Fitting a minibinder to the surface of IagB

The site on invasion protein IagB of Salmonella typhimurium posed a problem of mixed chemistry. A binder had to cover nonpolar methionine, isoleucine and phenylalanine side chains while accommodating the charged lysine, arginine and aspartate residues nearby.

Target sequence: DCWLQAEKMFNIESELLYAIAQQESAMKPGAIGHNRDGSTDLGLMQINSFHMKRLKKMGISEKQLLQDPCISVIVGASILSDMMKIYGYSWEAVGAYNAGTSPKRSDIRKRYAKKIWENYRKLKGMSAEEKNKRLSIAANK

Starting binder, a helical protein of 72 residues: MMTEAERERERLRVLFLMILMLQRLFKRAEETGDEELDRLLRAYSRRIWRAFKRGDYDRVREILRELERRVQ

Co-folded model of the target and the binder:
Amino acid sequence: DCWLQAEKMFNIESELLYAIAQQESAMKPGAIGHNRDGSTDLGLMQINSFHMKRLKKMGISEKQLLQDPCISVIVGASILSDMMKIYGYSWEAVGAYNAGTSPKRSDIRKRYAKKIWENYRKLKGMSAEEKNKRLSIAANK
Amino acid sequence: MMTEAERERERLRVLFLMILMLQRLFKRAEETGDEELDRLLRAYSRRIWRAFKRGDYDRVREILRELERRVQ
């Protein structure tokens, strides 16, 4: 299970990662977003093309981000983990996943974090059985 | 012989390990400006992905251990 493996490896709640994927792509592995600065957001976790120079060195292509939801989850979790090194395990780090760390973008980070918090709250209210169903299905299928 | 479910779990574990190691080491190469490490990592990345794509997860683990020893 990709979500549970990401939780184990990055020490980030699978519910939080799922909440981000829901906001970013509505759980659609092939999603492609376009930004005003000409960059694109790719896949389940909407990985910004800014990362592609680094990712291609590692052998990760744009095609893989779109075709393998687990690769998208791994990369997204690693990006969030980097934000958590800066802000701790916090909603500020979640906001930075979307908006980066610039002091000028604090309001954008807060607005994004609120959207994720709303999805996250819904997941935390679900039974353990229902959460396991949702989390285990996406990564394998 | 592994079941399909056991093989999928092993695939995921190996995928996470290889990406985590490559990410950590490529960051180190970038932060230190170590061009030799960068070249080494690109070569290892190709070897790792080749083995992973053919489902040879034991081989992936061997290559990761070899890489780890070389970059201490």

All structures and outcomes came from computing and comparing modelled interfaces, and none was measured. Each round mutated the binder, beginning from the best design so far.

1. The first round put tyrosine in place of Leu20, which lay in helix 1 against the target's Met9 and Phe10. Under this mutation, predicted affinity held steady, and the starting design was kept. Tyrosine met the same residues, suggesting that this patch accepted either an aliphatic or an aromatic partner.

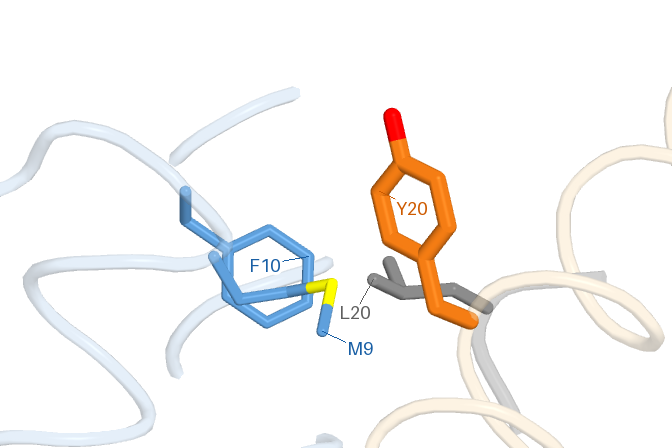
Tyrosine (orange) in place of Leu20 (gray), beside the target's Met9 and Phe10 (blue). Throughout, dashed lines are the polar contacts of just the one model drawn; only those that persist from model to model count as bonds in the text.

2. Leucine was tried in place of Trp49, a helix 2 residue that hydrogen-bonded to the backbone of target Met58 and rested on Gly59 and Ile71. With leucine, the modelled binder gripped the target far worse, and the mutation was dropped. No reliable bound arrangement emerged, plausibly because leucine lacks both the broad indole ring and its NH donor.

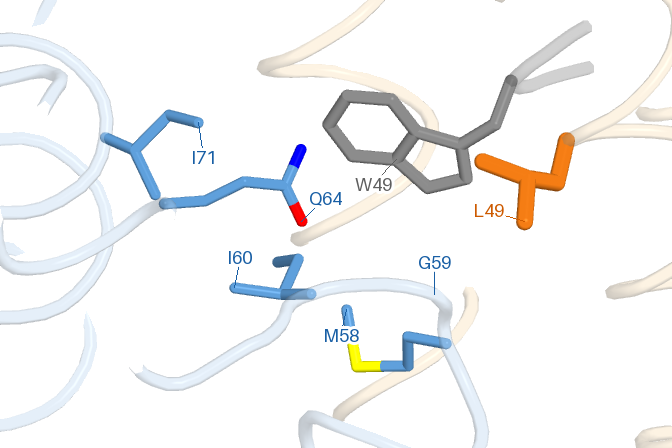
Leucine in place of Trp49, with target Met58, Gly59, Ile60, Gln64 and Ile71.

3. Helix 1 received isoleucine in place of Glu8, tyrosine in place of Phe16 and valine in place of Ile19. Glu8 had no lasting target contact, Phe16 touched the target's Cys2, Gln5, Ala6, Met9, Phe10 and Ile74, and Ile19 touched its Ile60 and Ile74. On this prediction, the mutations would make binding far weaker, so they were discarded. The binder could not be placed with confidence. An added hydroxyl may have crowded position 16, but no mutation could be singled out.

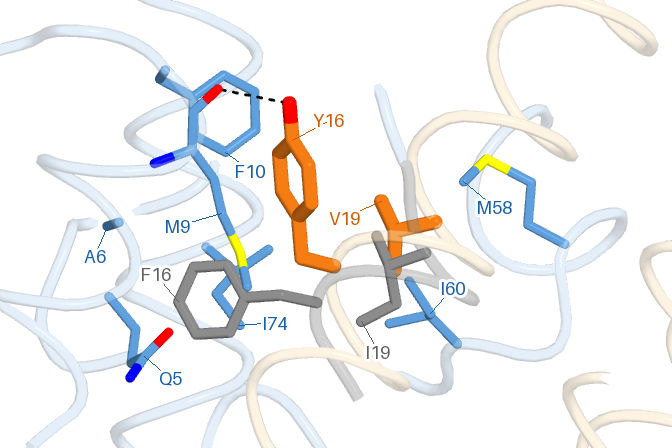
Tyrosine in place of Phe16 and valine in place of Ile19, with target residues including Met9, Phe10, Ile60 and Ile74.

4. Arginine went in place of Glu68, in helix 3, which had no regular partner on the target. The binder bearing arginine was predicted to stick about as well as the starting design, which was retained. Arg68 also made no steady contact, so the charge reversal probably lay too far away to matter, despite some repacking elsewhere.

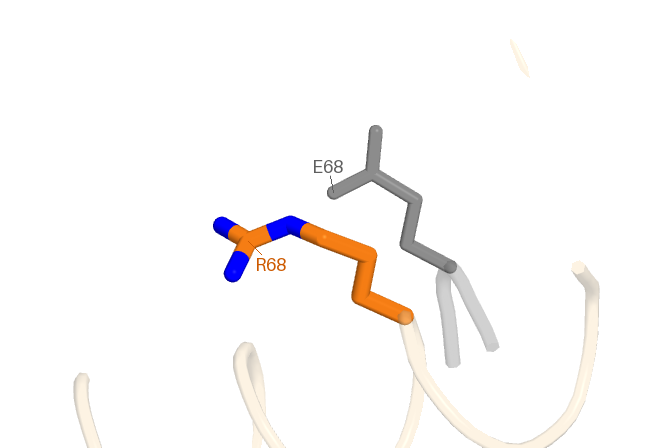
Arginine in place of Glu68, with no target residue near enough to draw.

5. This round combined glutamine in place of Phe16, histidine in place of Asp38 and methionine in place of Trp49. Phe16 had covered the patch around target Met9, Asp38 in helix 2 had formed a salt bridge with target Lys57, and Trp49 had bonded to the target backbone. Under these mutations, computed affinity fell steeply, and none was kept. No dependable complex was found. Losing the indole might have sufficed, as in round 2, so the other effects remained unknown.

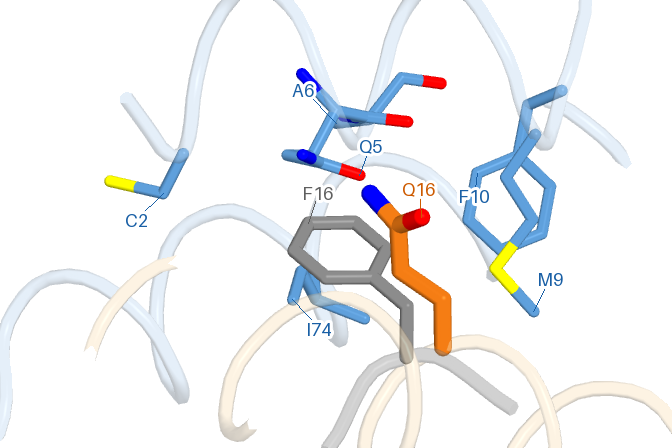
Glutamine in place of Phe16, among target Cys2, Gln5, Ala6, Met9, Phe10 and Ile74.

6. Tyrosine was set in place of Leu12, which leaned from helix 1 onto the target's Asp1 and Cys70. With tyrosine, the binder was predicted to grip worse, and leucine stayed. The ring touched Cys70 but not Asp1, and binder Trp49 lost its contact with target Ile71. A bulky side chain here may have shifted the binder unfavorably, despite new contacts elsewhere.

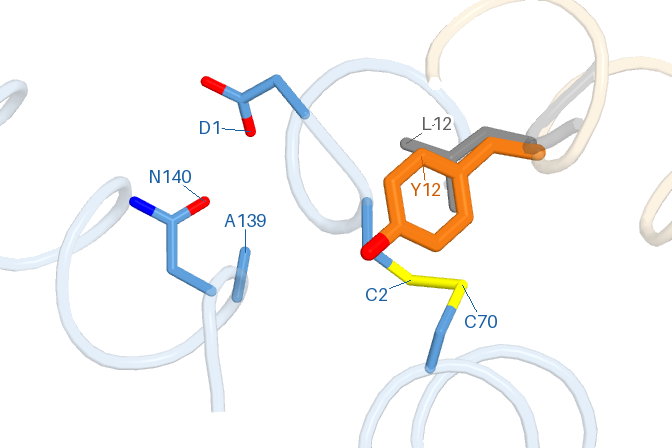
Tyrosine in place of Leu12, near target Asp1, Cys2, Cys70, Ala139 and Asn140.

7. Next came proline in place of Leu12, again at the contact with target Asp1 and Cys70. On this prediction, proline would make binding stronger, and this became the best design so far. Pro12 only grazed the target's Asp1, Cys2, Gln5 and Cys70, but binder Leu15 now reached target Cys70, and binder Trp49 reached target Ile60. A compact residue perhaps let its neighbors settle closer, outweighing proline's usual cost in a helix.

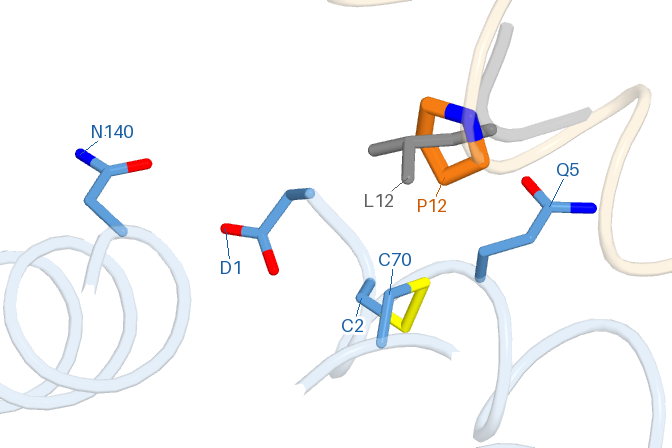
Proline in place of Leu12, near target Asp1, Cys2, Gln5, Cys70 and Asn140.

8. The Pro12 design received histidine in place of Arg13, leucine in place of Phe16 and aspartate in place of Trp49. Arg13, in helix 1, had touched target Gln5, Phe16 the target's Met9 patch, and Trp49 its Met58, Gly59, Ile60 and Ile71. The binder bearing these mutations was expected to stick far worse and was set aside. Its position on the target was uncertain. Aspartate seemed ill suited to replace a large ring on nonpolar surface, although its effect was not isolated.

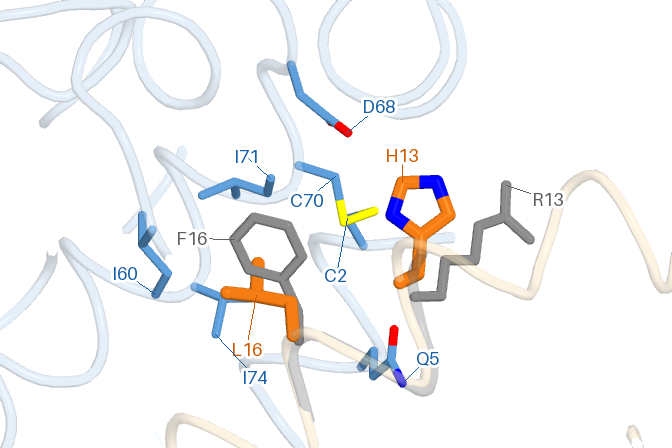
Leucine in place of Phe16 and histidine in place of Arg13, with the old binder overlaid on the new pose, near target residues including Cys2, Gln5, Cys70 and Ile74.

9. Proline was introduced in place of Glu4, which sat early in helix 1 without a stable target contact. Under this mutation, modelled affinity was essentially unchanged, and Glu4 remained. Pro4 found no partner either, although binder Arg11 gained a hydrogen bond to the backbone of target Lys141. The first turn of a helix often tolerates proline, as it apparently did here.

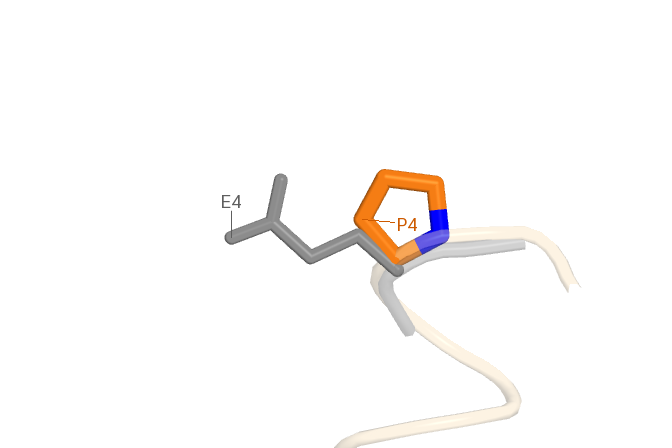
Proline in place of Glu4, with no target residue close enough to show.

10. Asparagine went in place of Ile19, tyrosine in place of Arg42 and asparagine in place of Trp49. Ile19 had met target Ile60 and Ile74, Arg42 in helix 2 had stood near the like charge of target Lys57, and Trp49 had covered the target's Gly59 loop. With these mutations, the predicted grip was far worse, and all were rejected. No trustworthy binding geometry resulted. Exchanging nonpolar bulk for small amides was a likely cause, but the contributions could not be separated.

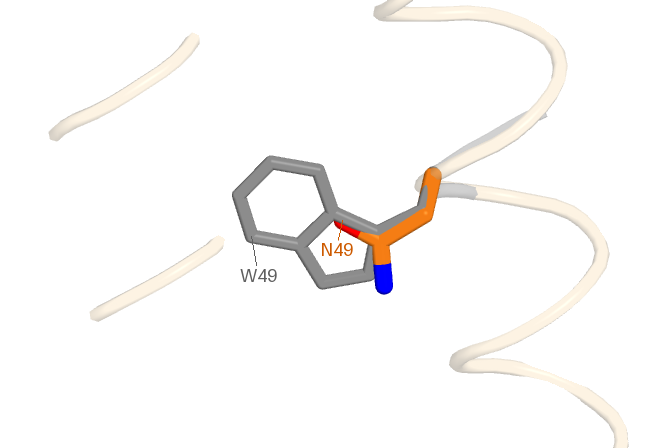
Asparagine in place of Trp49, with the old binder overlaid on the new pose and no target residue near enough to draw.

11. Valine was tried in place of Phe16, whose ring spanned target Cys2, Gln5, Ala6, Met9, Phe10 and Ile74. On this prediction, valine would make binding slightly stronger, and it was carried forward with Pro12. Val16 retained only Gln5, Met9 and Ile74, while binder Pro12 settled onto target Asp1 and Cys2. The smaller side chain may have allowed the helix a closer fit.

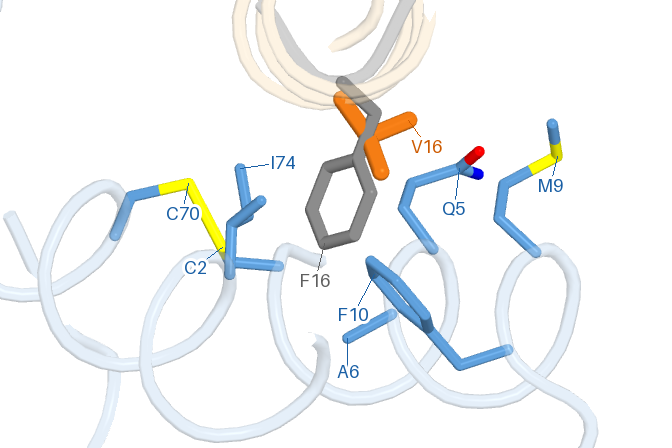
Valine in place of Phe16, with target residues including Gln5, Met9, Phe10 and Ile74.

12. This round put tyrosine in place of Leu20, alanine in place of Ser45 and glutamine in place of Gly55. Leu20 had touched target Met9 and Phe10, Ser45 in helix 2 had hydrogen-bonded to the backbone of target Met58, and Gly55, in a loop, had no steady partner. The binder bearing these mutations was predicted to stick slightly better, and all were adopted. Tyr20 kept leucine's partners, Ala45 lay against target Met58, and Gln55 remained free. Tyrosine alone had been neutral in round 1, so alanine's nonpolar contact was a plausible but unproven source of the gain.

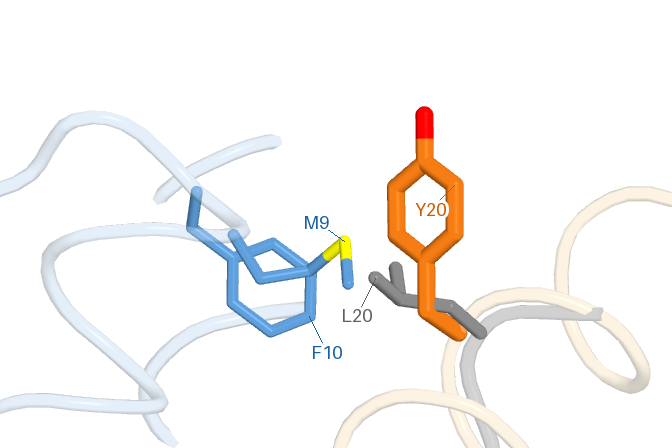
Tyrosine in place of Leu20, next to target Met9 and Phe10.

13. Aspartate went in place of Lys27, glutamate in place of Asp38 and methionine in place of Arg42. Lys27, in helix 1, had paired with target Asp82 near target Lys85, while Asp38 and Arg42 both met target Lys57. Under these mutations, computed affinity stayed level, and none was adopted. Glu38 kept the salt bridge to Lys57, which Met42 also touched. Asp27 paired with target Arg54 but lay near the like charge of Asp82, and binder Gln23 lost contact with target Met58. Gains and losses may have cancelled.

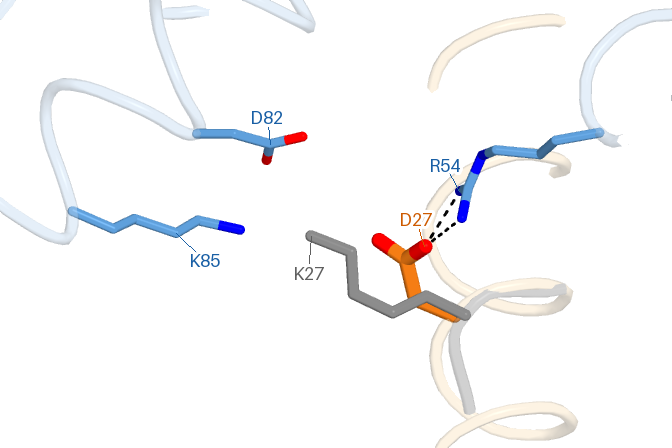
Aspartate in place of Lys27, with target Arg54, Asp82 and Lys85.

14. The binder received valine in place of Ile19 and glutamine in place of both Arg42 and Trp49. On the target, Ile19 had touched Ile60 and Ile74, Arg42 had touched Lys57, and Trp49 had engaged Met58 through Ile60, plus Ile71. With these mutations, the modelled binder gripped worse, and they were dropped. Val19 kept only Ile74, and Gln42 still met Lys57. Gln49 hydrogen-bonded to the backbone of target Gly59 but reached neither Ile60 nor Ile71, suggesting that a hydrogen bond could not replace the ring's packing.

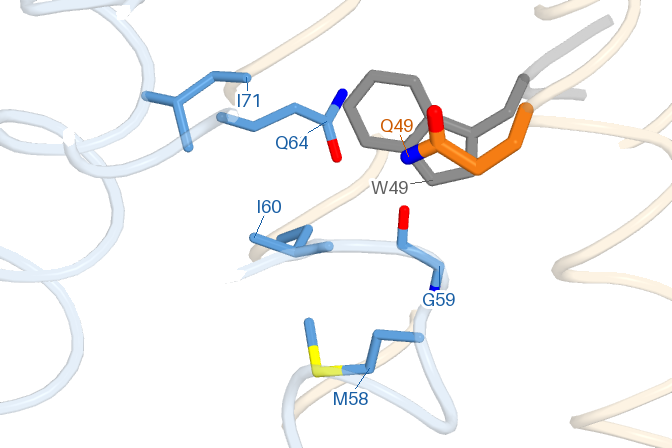
Glutamine in place of Trp49, with target Met58, Gly59, Ile60, Gln64 and Ile71.

15. Glutamine alone was put in place of Arg42, which lay against the similarly charged target Lys57. On this prediction, binding would be about the same, and arginine stayed. Gln42 kept the contact without the charge, while binder Gln23 lost its hydrogen bond to target Arg54. Any relief of repulsion was probably small or offset.

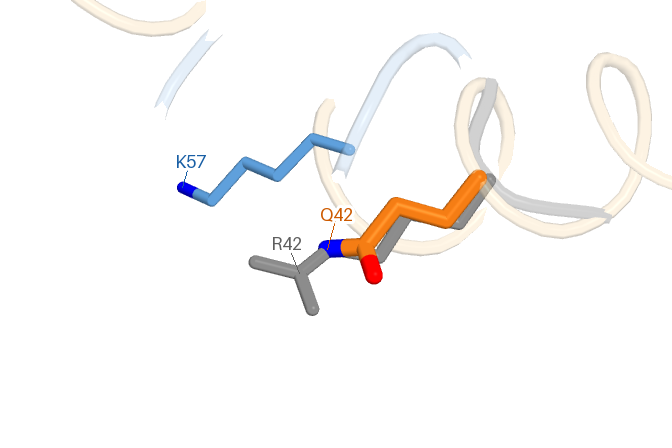
Glutamine in place of Arg42, beside target Lys57.

16. Valine alone was put in place of Ile19, which rested on target Ile60 and Ile74. The binder bearing valine was expected to stick about as well as the best design so far, which was retained. Val19 preserved both contacts, so the extra carbon seemed dispensable. Together with round 15, this pointed to the loss of Trp49 as the main cost in round 14, although a combined effect remained possible.

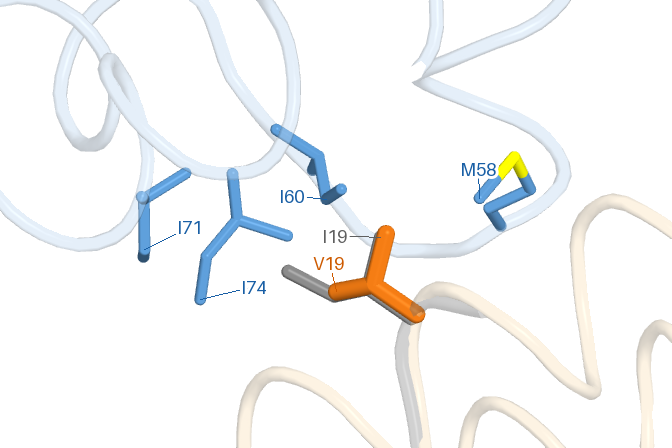
Valine in place of Ile19, with target Met58, Ile60, Ile71 and Ile74.

The best design overall came from round 12 and carried Pro12, Val16, Tyr20, Ala45 and Gln55. Its interface was modelled with confidence, and its predicted binding was far better than that of the starting design.

Final sequence: MMTEAERERERPRVLVLMIYMLQRLFKRAEETGDEELDRLLRAYARRIWRAFKRQDYDRVREILRELERRVQ

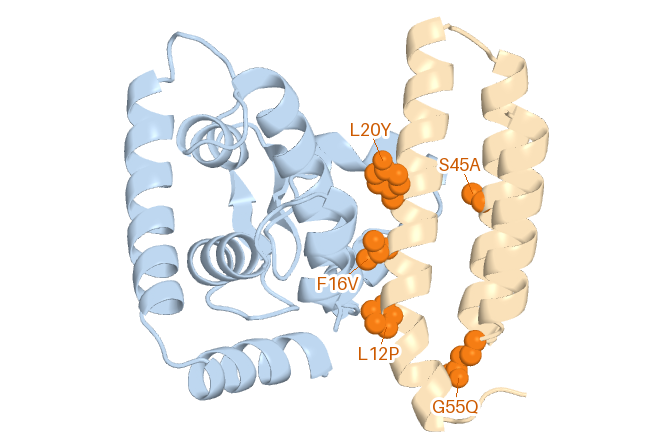
The final complex, with the target pale blue, the binder pale orange and the side chains that differ from the start as orange spheres.

The predictions favored a nonpolar face built from helices 1 and 2, with tryptophan at binder position 49 supplying both broad packing and a hydrogen bond to the target backbone. Every variant lacking it fared worse, although only leucine was tried alone. Binder Leu15 and Ile19 covered the target's isoleucines, while Leu22, Phe26 and Ala45 surrounded its Met58. Compact residues were preferred near the target's amino terminus: proline at position 12 and, slightly, valine at 16. Position 19 accepted isoleucine or valine, and position 20 leucine or tyrosine.

Around this face, binder Arg11, Lys27 and Asp38 paired with target Asp68, Asp82 and Lys57, respectively, and binder Gln23 hydrogen-bonded to target Arg54 and Ser78. Rearranging the charges at positions 27, 38 and 42 brought no predicted gain. The predictions argued against replacing Trp49, against a bulky ring at position 12 and, less certainly because other mutations accompanied them, against polar groups at positions 16 and 19.